# Fitting a nanobody to a bacterial ABM domain protein

A glutamate stands out from one helix of this target, offering its carboxylate to any hydrogen-bond donor within reach. Much of the surrounding site, spread over two helices, is made of alanines. The target is a bacterial ABM domain-containing protein, and the binder is a 125-residue nanobody.

Target sequence: MILVLGTVRLAPDNLERARAAMDAVISASRAEDGCIAYSYAQDVLDPTIVHVVEKWRDRETLDAHFRTPHLQEWRATWDDIGITDRKLTIFDIDEGSPI

Starting nanobody: QVQLVESGGGVVQPGRSLRLSCAASGSLSGIISVGWYRQAPGKQRELVASIIIAGGITNYADSVKGRFTISRDNSKNTMYLQMNSLKPEDTAVYYCYALQVPPIPGGKRRVYVYWGQGTQVTVSS

Predicted complex (target, then binder):
Amino acid sequence: MILVLGTVRLAPDNLERARAAMDAVISASRAEDGCIAYSYAQDVLDPTIVHVVEKWRDRETLDAHFRTPHLQEWRATWDDIGITDRKLTIFDIDEGSPI
Amino acid sequence: QVQLVESGGGVVQPGRSLRLSCAASGSLSGIISVGWYRQAPGKQRELVASIIIAGGITNYADSVKGRFTISRDNSKNTMYLQMNSLKPEDTAVYYCYALQVPPIPGGKRRVYVYWGQGTQVTVSS
Repeated sequence: MILVLGTVRLAPDNLERARAAMDAVISASRAEDGCIAYSYAQDVLDPTIVHVVEKWRDRETLDAHFRTPHLQEWRATWDDIGITDRKLTIFDIDEGSPI
Repeated sequence: QVQLVESGGGVVQPGRSLRLSCAASGSLSGIISVGWYRQAPGKQRELVASIIIAGGITNYADSVKGRFTISRDNSKNTMYLQMNSLKPEDTAVYYCYALQVPPIPGGKRRVYVYWGQGTQVTVSS
């Protein structure tokens, strides 16, 4: 199982402008085969930070996600909406245990 | 179950303009974005321009910014690509596309990608 974690920086006013684009990429990504989780979350203490959390069944399904039109479309919006400082990391994980 | 039909391609001299059209038909509920890709000989398809339906957000590849304009006429279910100041590097087959996430009660949602047949644009002196 693959975990993608990280952050991007996005001014809070630009988050409202970007909401429709985020809905489009999130909705389409969640509908992909092998997508277990896909979420963007604004940090409650620093509203310029958006946390990115993704879980994928395997590397093959994550690689397929990188080739989708909805991801390419989302990446094309980044300069206009002002996404900066993108810092994402891929981890190999097990299923974990609930707490 | 979306059909897309492109038109408006052709052969033009550098610096001229073309307008591409893409007519959509079929079951159009749940379309979240539409746009244009192009493929030059020996290259992969690349995004040219798109519209995210919610919010009307337009996007352009860096190579076409300021020269190309994407638009929609909702009354005709038709999308357009106005291509101005054409260059030889714009020579490609142009494909319209649509992304659909239809509402499915009680089921897992699916994303569908639809492509047109393509229209050739050739820019040559």

Every structure here is a prediction, and every binding outcome is computed from those structures rather than measured. Residues are numbered sequentially along each chain, not by an antibody numbering scheme.

The glutamate is the target's Glu73, initially hydrogen-bonded to the nanobody's Ser33, Ser50 and Tyr97. Each mutant makes one replacement in the current lead, the best design so far, beginning with the starting nanobody.

## L99Y in CDR3

The L99Y mutant's predicted grip on the target is far looser than before. The nanobody's Leu99 rests against the target's Pro69 and His70, but with tyrosine there, no reliable complex emerges. A rigid phenol ring probably needs more room than this spot offers.

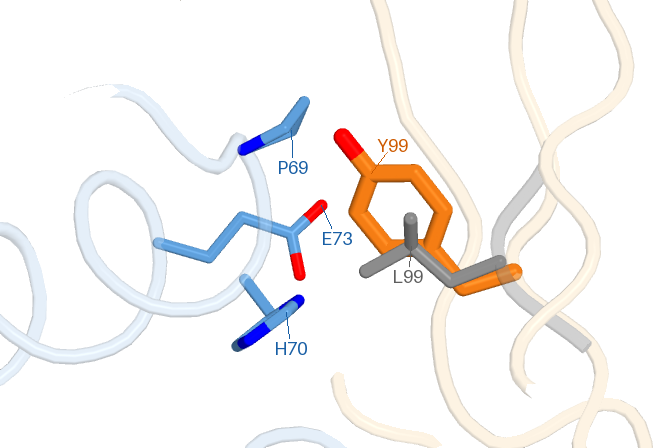
L99Y beside the target's Pro69, His70 and Glu73, with the old side chain gray, the new one orange and target residues blue. The close-ups each come from a single predicted structure, whose polar contacts are dashed; the description keeps to bonds found in a majority of the models.

## I52G in CDR2

The I52G mutant is predicted to bind much less avidly than the current lead. Ile52 touches the target's Ala21 and Glu73, spanning both helices, and the glycine version finds no convincing way to dock. Removing the side chain plausibly leaves a gap and loosens the loop.

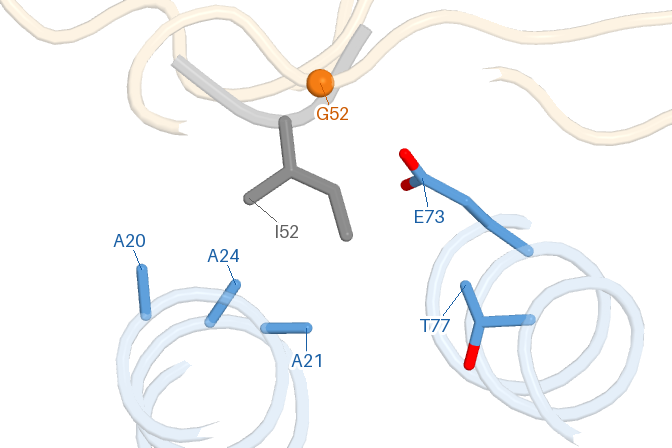
I52G near the target's Ala20, Ala21, Ala24, Glu73 and Thr77.

## S33T in CDR1

Computed affinity after S33T stands far below that of the current lead. Ser33 hydrogen-bonds to the target's Glu73, whereas the mutant's placement is too uncertain to assign contacts. Threonine keeps the hydroxyl, so its extra methyl may crowd the site or turn that hydroxyl away.

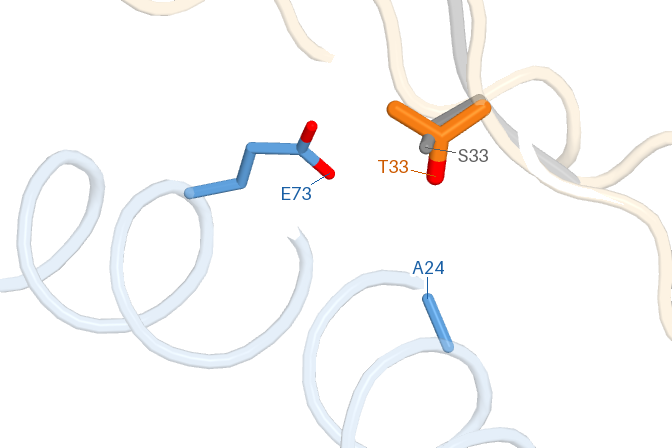
S33T with the target's Ala24 and Glu73.

## I32Y in CDR1

For I32Y, the prediction is greatly weakened binding. Ile32 lies against the target's Ala24, and tyrosine yields no trustworthy binding arrangement. Alanine lets a partner come close to the helix backbone, which may leave too little space for a long aromatic side chain.

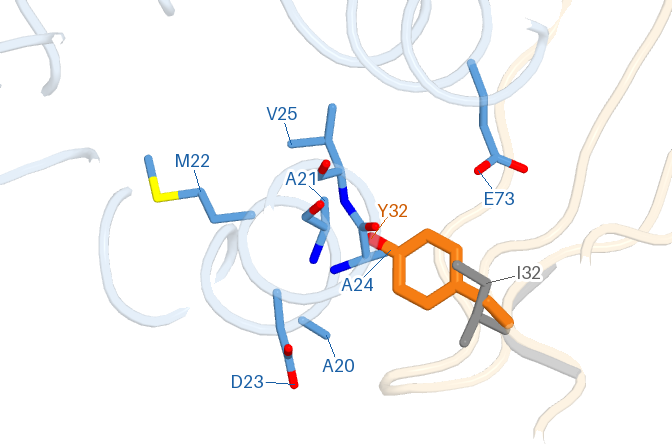
I32Y, laid onto the earlier design's pose, with target residues Ala20 through Val25 and Glu73.

## L99F in CDR3

The L99F mutant's modelled hold on the target is much looser than the current lead's. Leucine's fit against the target's Pro69 and His70 again gives way to an uncertain complex. Phenylalanine lacks tyrosine's hydroxyl, so the shared ring is the likely problem.

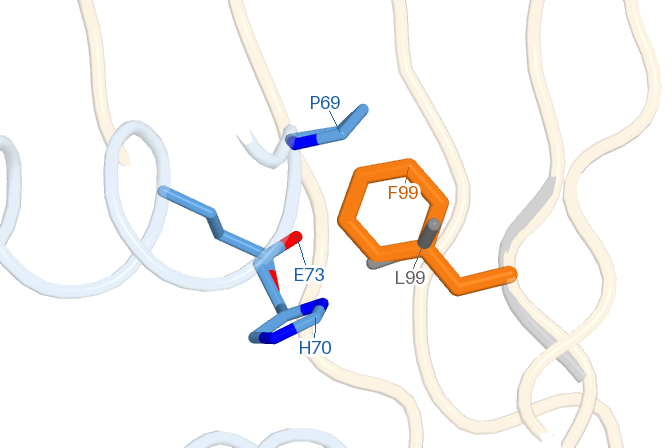
L99F, laid onto the earlier design's pose, beside the target's Pro69, His70 and Glu73.

## S50L in CDR2

The S50L mutant is expected to bind far less avidly than the current lead. Ser50 nestles against the target's Glu73 and hydrogen-bonds to it, while the leucine version has no dependable docked position. A larger, nonpolar group could crowd the carboxylate and shield it from water without offering a bond in return.

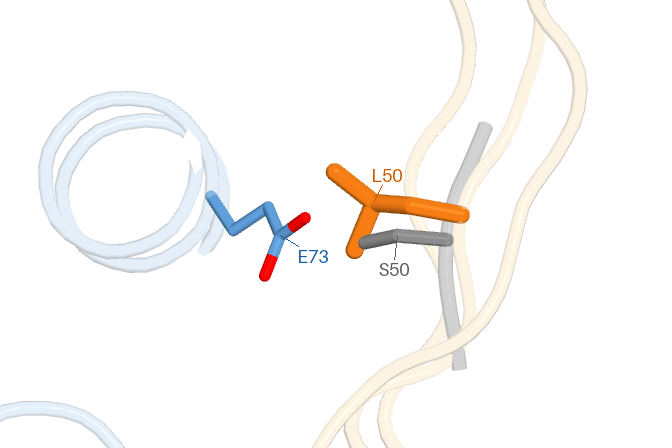
S50L next to the target's Glu73.

## A54K in CDR2

Predicted affinity after A54K stands far above that of the current lead. Ala54 only grazes the target's Ala20. Lysine lays its hydrocarbon stem against that alanine and forms a salt bridge with the target's Asp23, apparently suiting both neighbors at once.

Elsewhere, the nanobody's Tyr97 and Trp115 settle against the target's Pro69, and its Val111 gains a backbone-to-backbone hydrogen bond with the target's Ala31. This mutant becomes the current lead.

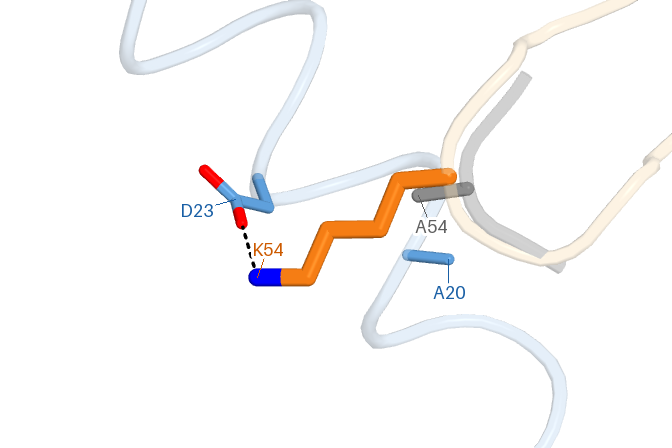
A54K with the target's Ala20 and Asp23.

## N59S in CDR2

With N59S, the computed verdict is improved binding. Asn59 touches the target's Ala76 and Thr77, while serine keeps only Ala76. The nanobody's Leu47 now meets the target's Gln72, and packing against the target's Glu73 passes from Ile52 to Tyr97.

The shorter side chain may let the nanobody sit more comfortably along this helix. N59S joins A54K in the current lead.

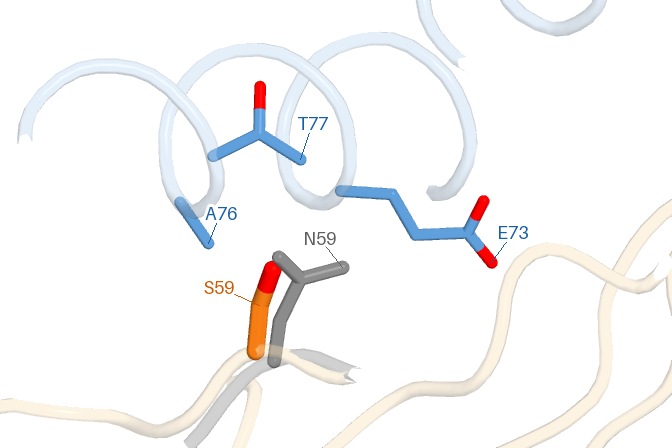
N59S near the target's Glu73, Ala76 and Thr77.

## I57L in CDR2

The I57L mutant's predicted grip is looser than before. Ile57 covers the target's Ala20 and Ala21, but leucine leaves them for Thr77 on the other helix. The two side chains are isomers, which suggests that isoleucine's branching near the backbone better matches the alanine pair.

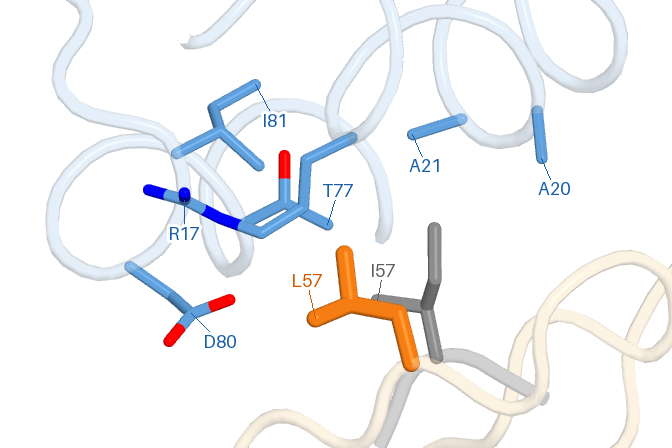
I57L among the target's Arg17, Ala20, Ala21, Thr77, Asp80 and Ile81.

## Y97F in CDR3

The Y97F mutant is likely to bind less avidly than the current lead, according to the prediction. Tyr97 presses against the target's Pro69 and Glu73 and hydrogen-bonds to the latter. Phenylalanine makes no lasting target contact, so the hydroxyl seems to help hold the ring in place.

The nanobody's Leu47 also leaves the target's Gln72. A new salt bridge from its Lys65 to the target's Asp79 does not make up the difference.

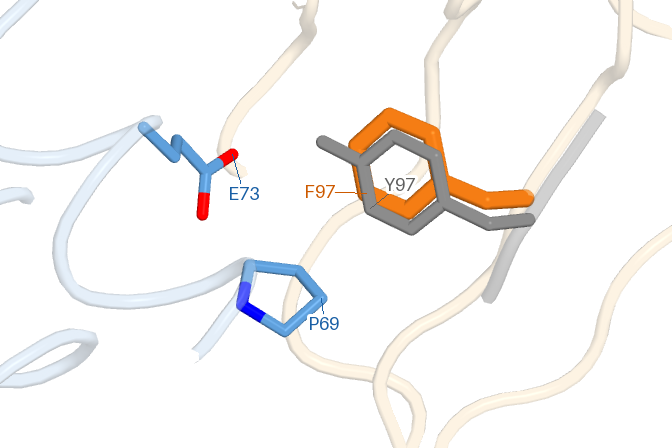
Y97F beside the target's Pro69 and Glu73.

## V111A in CDR3

Modelled affinity after V111A falls far below that of the current lead. Val111 fits among the target's Ala28, Ala31, Glu32 and His70, whereas alanine merely brushes the two alanines. The nanobody's Leu99 also loses the target's Pro69. Valine appears to fill a hollow between the helices and steady the rest of CDR3.

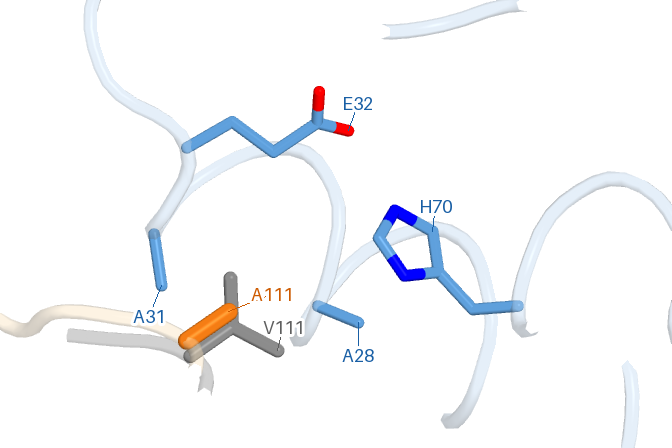
V111A with the target's Ala28, Ala31, Glu32 and His70.

## K54N in CDR2

K54N is predicted to weaken binding relative to the current lead. Lysine's packing on the target's Ala20 and its salt bridge to Asp23 dwindle to glancing contacts. Asparagine is shorter and neutral, so, as with the original alanine, missing reach and charge are the likely explanation.

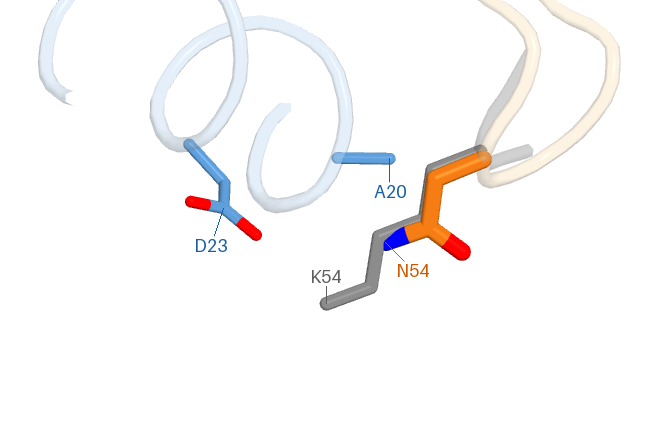
K54N near the target's Ala20 and Asp23.

## I32V in CDR1

The I32V mutant's computed grip is looser than the current lead's. One carbon shorter than isoleucine, valine no longer stays against the target's Ala24. The nanobody's Ile52 regains the target's Glu73, but Tyr97 stops packing there and Leu99 loses the target's Pro69. Together with I32Y, this suggests a narrow size window at position 32.

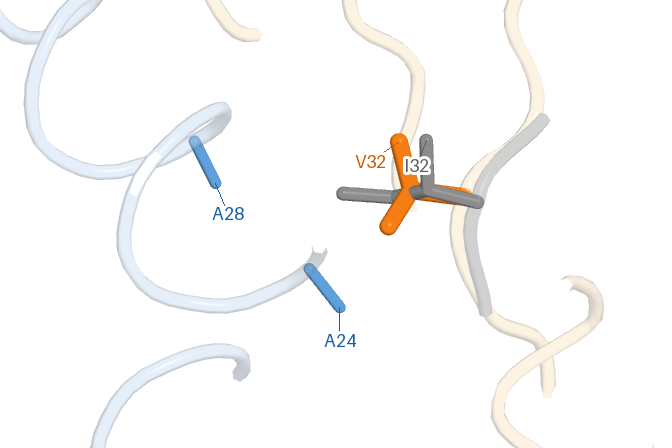
I32V with the target's Ala24 and Ala28.

## V113Y in CDR3

The V113Y mutant is expected to bind about as well as the current lead. Val113 touches the target's Pro69, while tyrosine also reaches Thr68 and His70 and hydrogen-bonds to the histidine. The nanobody's Tyr37 gains a hydrogen bond to the target's Gln72, and its Ile52 and Val101 pick up the target's Ala24 and Ala31, respectively.

However, Leu99 loses the target's Pro69, and Val111 loses the target's Ala28 and His70. Gains and losses seem to cancel, and the current lead keeps Val113.

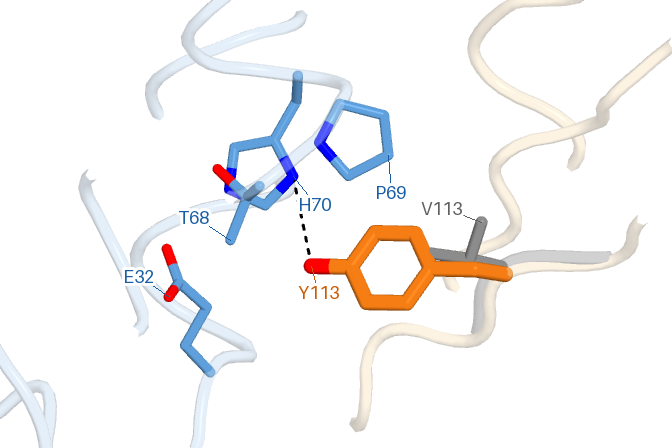
V113Y among the target's Glu32, Thr68, Pro69 and His70.

## R109V in CDR3

Predicted affinity after R109V stands below that of the current lead. Arg109 only skims the target's Ala31, and valine makes firmer contact with it, so the contacts do not explain the decline. Arginine's charge or its effect on loop shape might matter.

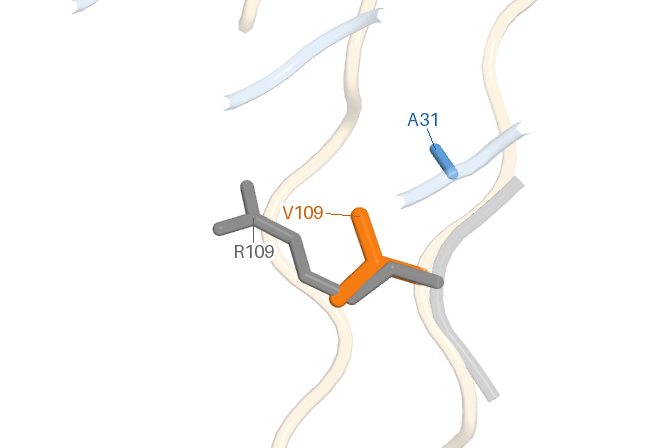
R109V next to the target's Ala31.

## Y97H in CDR3

The computed call on Y97H is weaker binding than the current lead. Like tyrosine, histidine touches the target's Pro69 and hydrogen-bonds to Glu73, but it no longer packs against the glutamate. The nanobody's Tyr37 and Leu47 engage Glu73, and its Lys65 pairs with the target's Asp79.

Meanwhile, Ile57 loses the target's Ala20, and Val111 loses the target's Glu32 and His70. A hydrogen bond alone seems insufficient, and the shorter side chain may shift the whole interface.

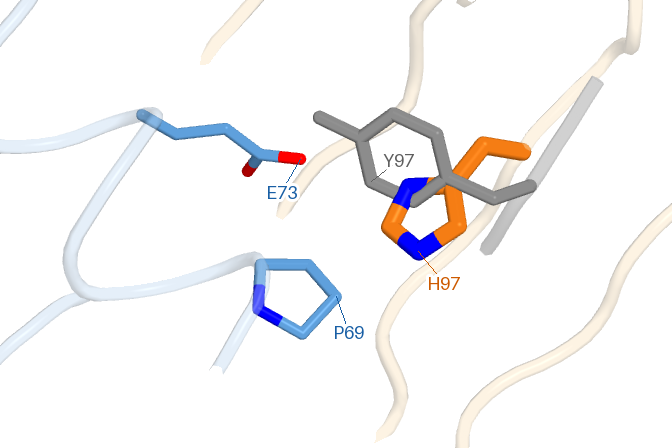
Y97H beside the target's Pro69 and Glu73.

## L99V in CDR3

The L99V mutant's predicted grip is tighter than before. Leucine sits against the target's Pro69 and His70, while valine only lightly touches those residues, Ala28 and Glu73. The contacts alone do not account for the gain, but relief of crowding would fit the poor showing of both aromatic replacements. L99V is carried into the current lead.

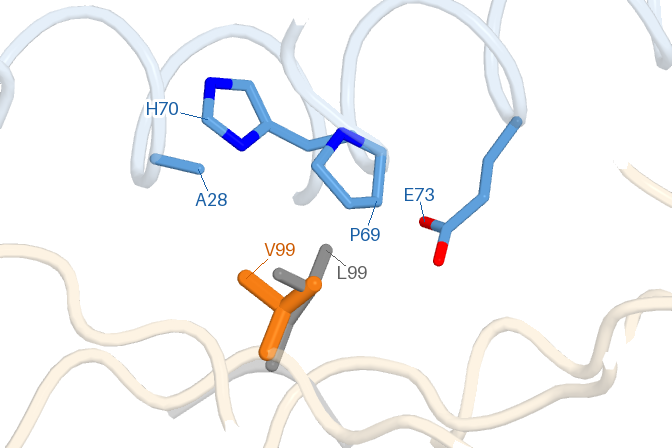
L99V with the target's Ala28, Pro69, His70 and Glu73.

## V34H in CDR1

The V34H mutant is predicted to bind about as avidly as the current lead. Valine and histidine alike make only marginal contact with the target's Glu73, so this side chain probably contributes little to the interface. The current lead keeps Val34.

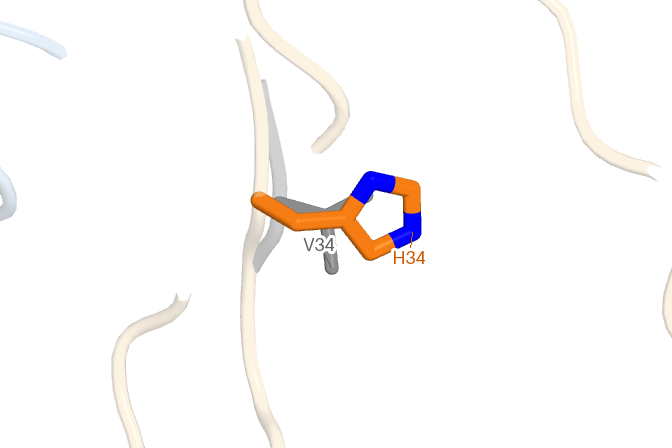
V34H, with no target residue close enough to be drawn.

## The resulting nanobody

The best design carries A54K, N59S and L99V. Its interface is modelled with confidence, and it is predicted to bind far better than the starting nanobody.

Final sequence: QVQLVESGGGVVQPGRSLRLSCAASGSLSGIISVGWYRQAPGKQRELVASIIIKGGITSYADSVKGRFTISRDNSKNTMYLQMNSLKPEDTAVYYCYAVQVPPIPGGKRRVYVYWGQGTQVTVSS

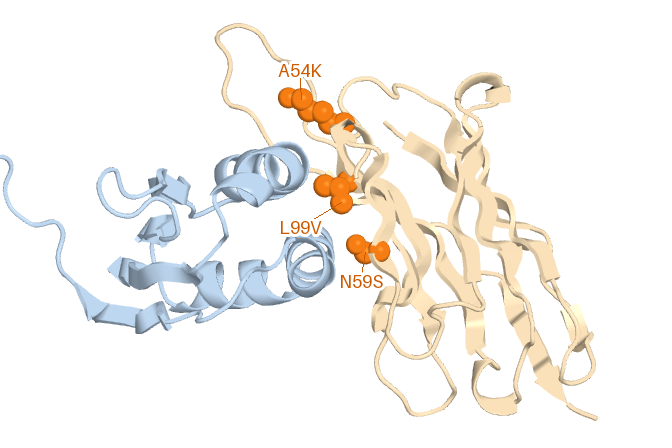
The whole final complex, with the target pale blue, the nanobody pale orange and side chains that differ from the start shown as orange spheres.

## What this target wants

Around the target's Glu73, the predictions favor small serines at nanobody positions 33 and 50, plus tyrosine at 97 for both packing and hydrogen bonding. Bulkier replacements for those serines fare badly, and neither phenylalanine nor histidine matches the tyrosine.

Along the target's alanine-rich helix, they favor closely fitted, branched side chains: isoleucine at nanobody positions 32, 52 and 57, and valine at 111. Lysine at 54 adds a salt bridge to the target's Asp23. Facing the other helix, smaller residues do better at two positions, with serine preferred at 59 and valine at 99.

The predictions argue against aromatic rings at 32 and 99, against trimming 32, 52 or 111, and against swapping Arg109 for valine. Positions 34 and 113 tolerate the larger residues tried, without a net gain. On this site, a side chain's fit appears to matter more than how much of the target it touches.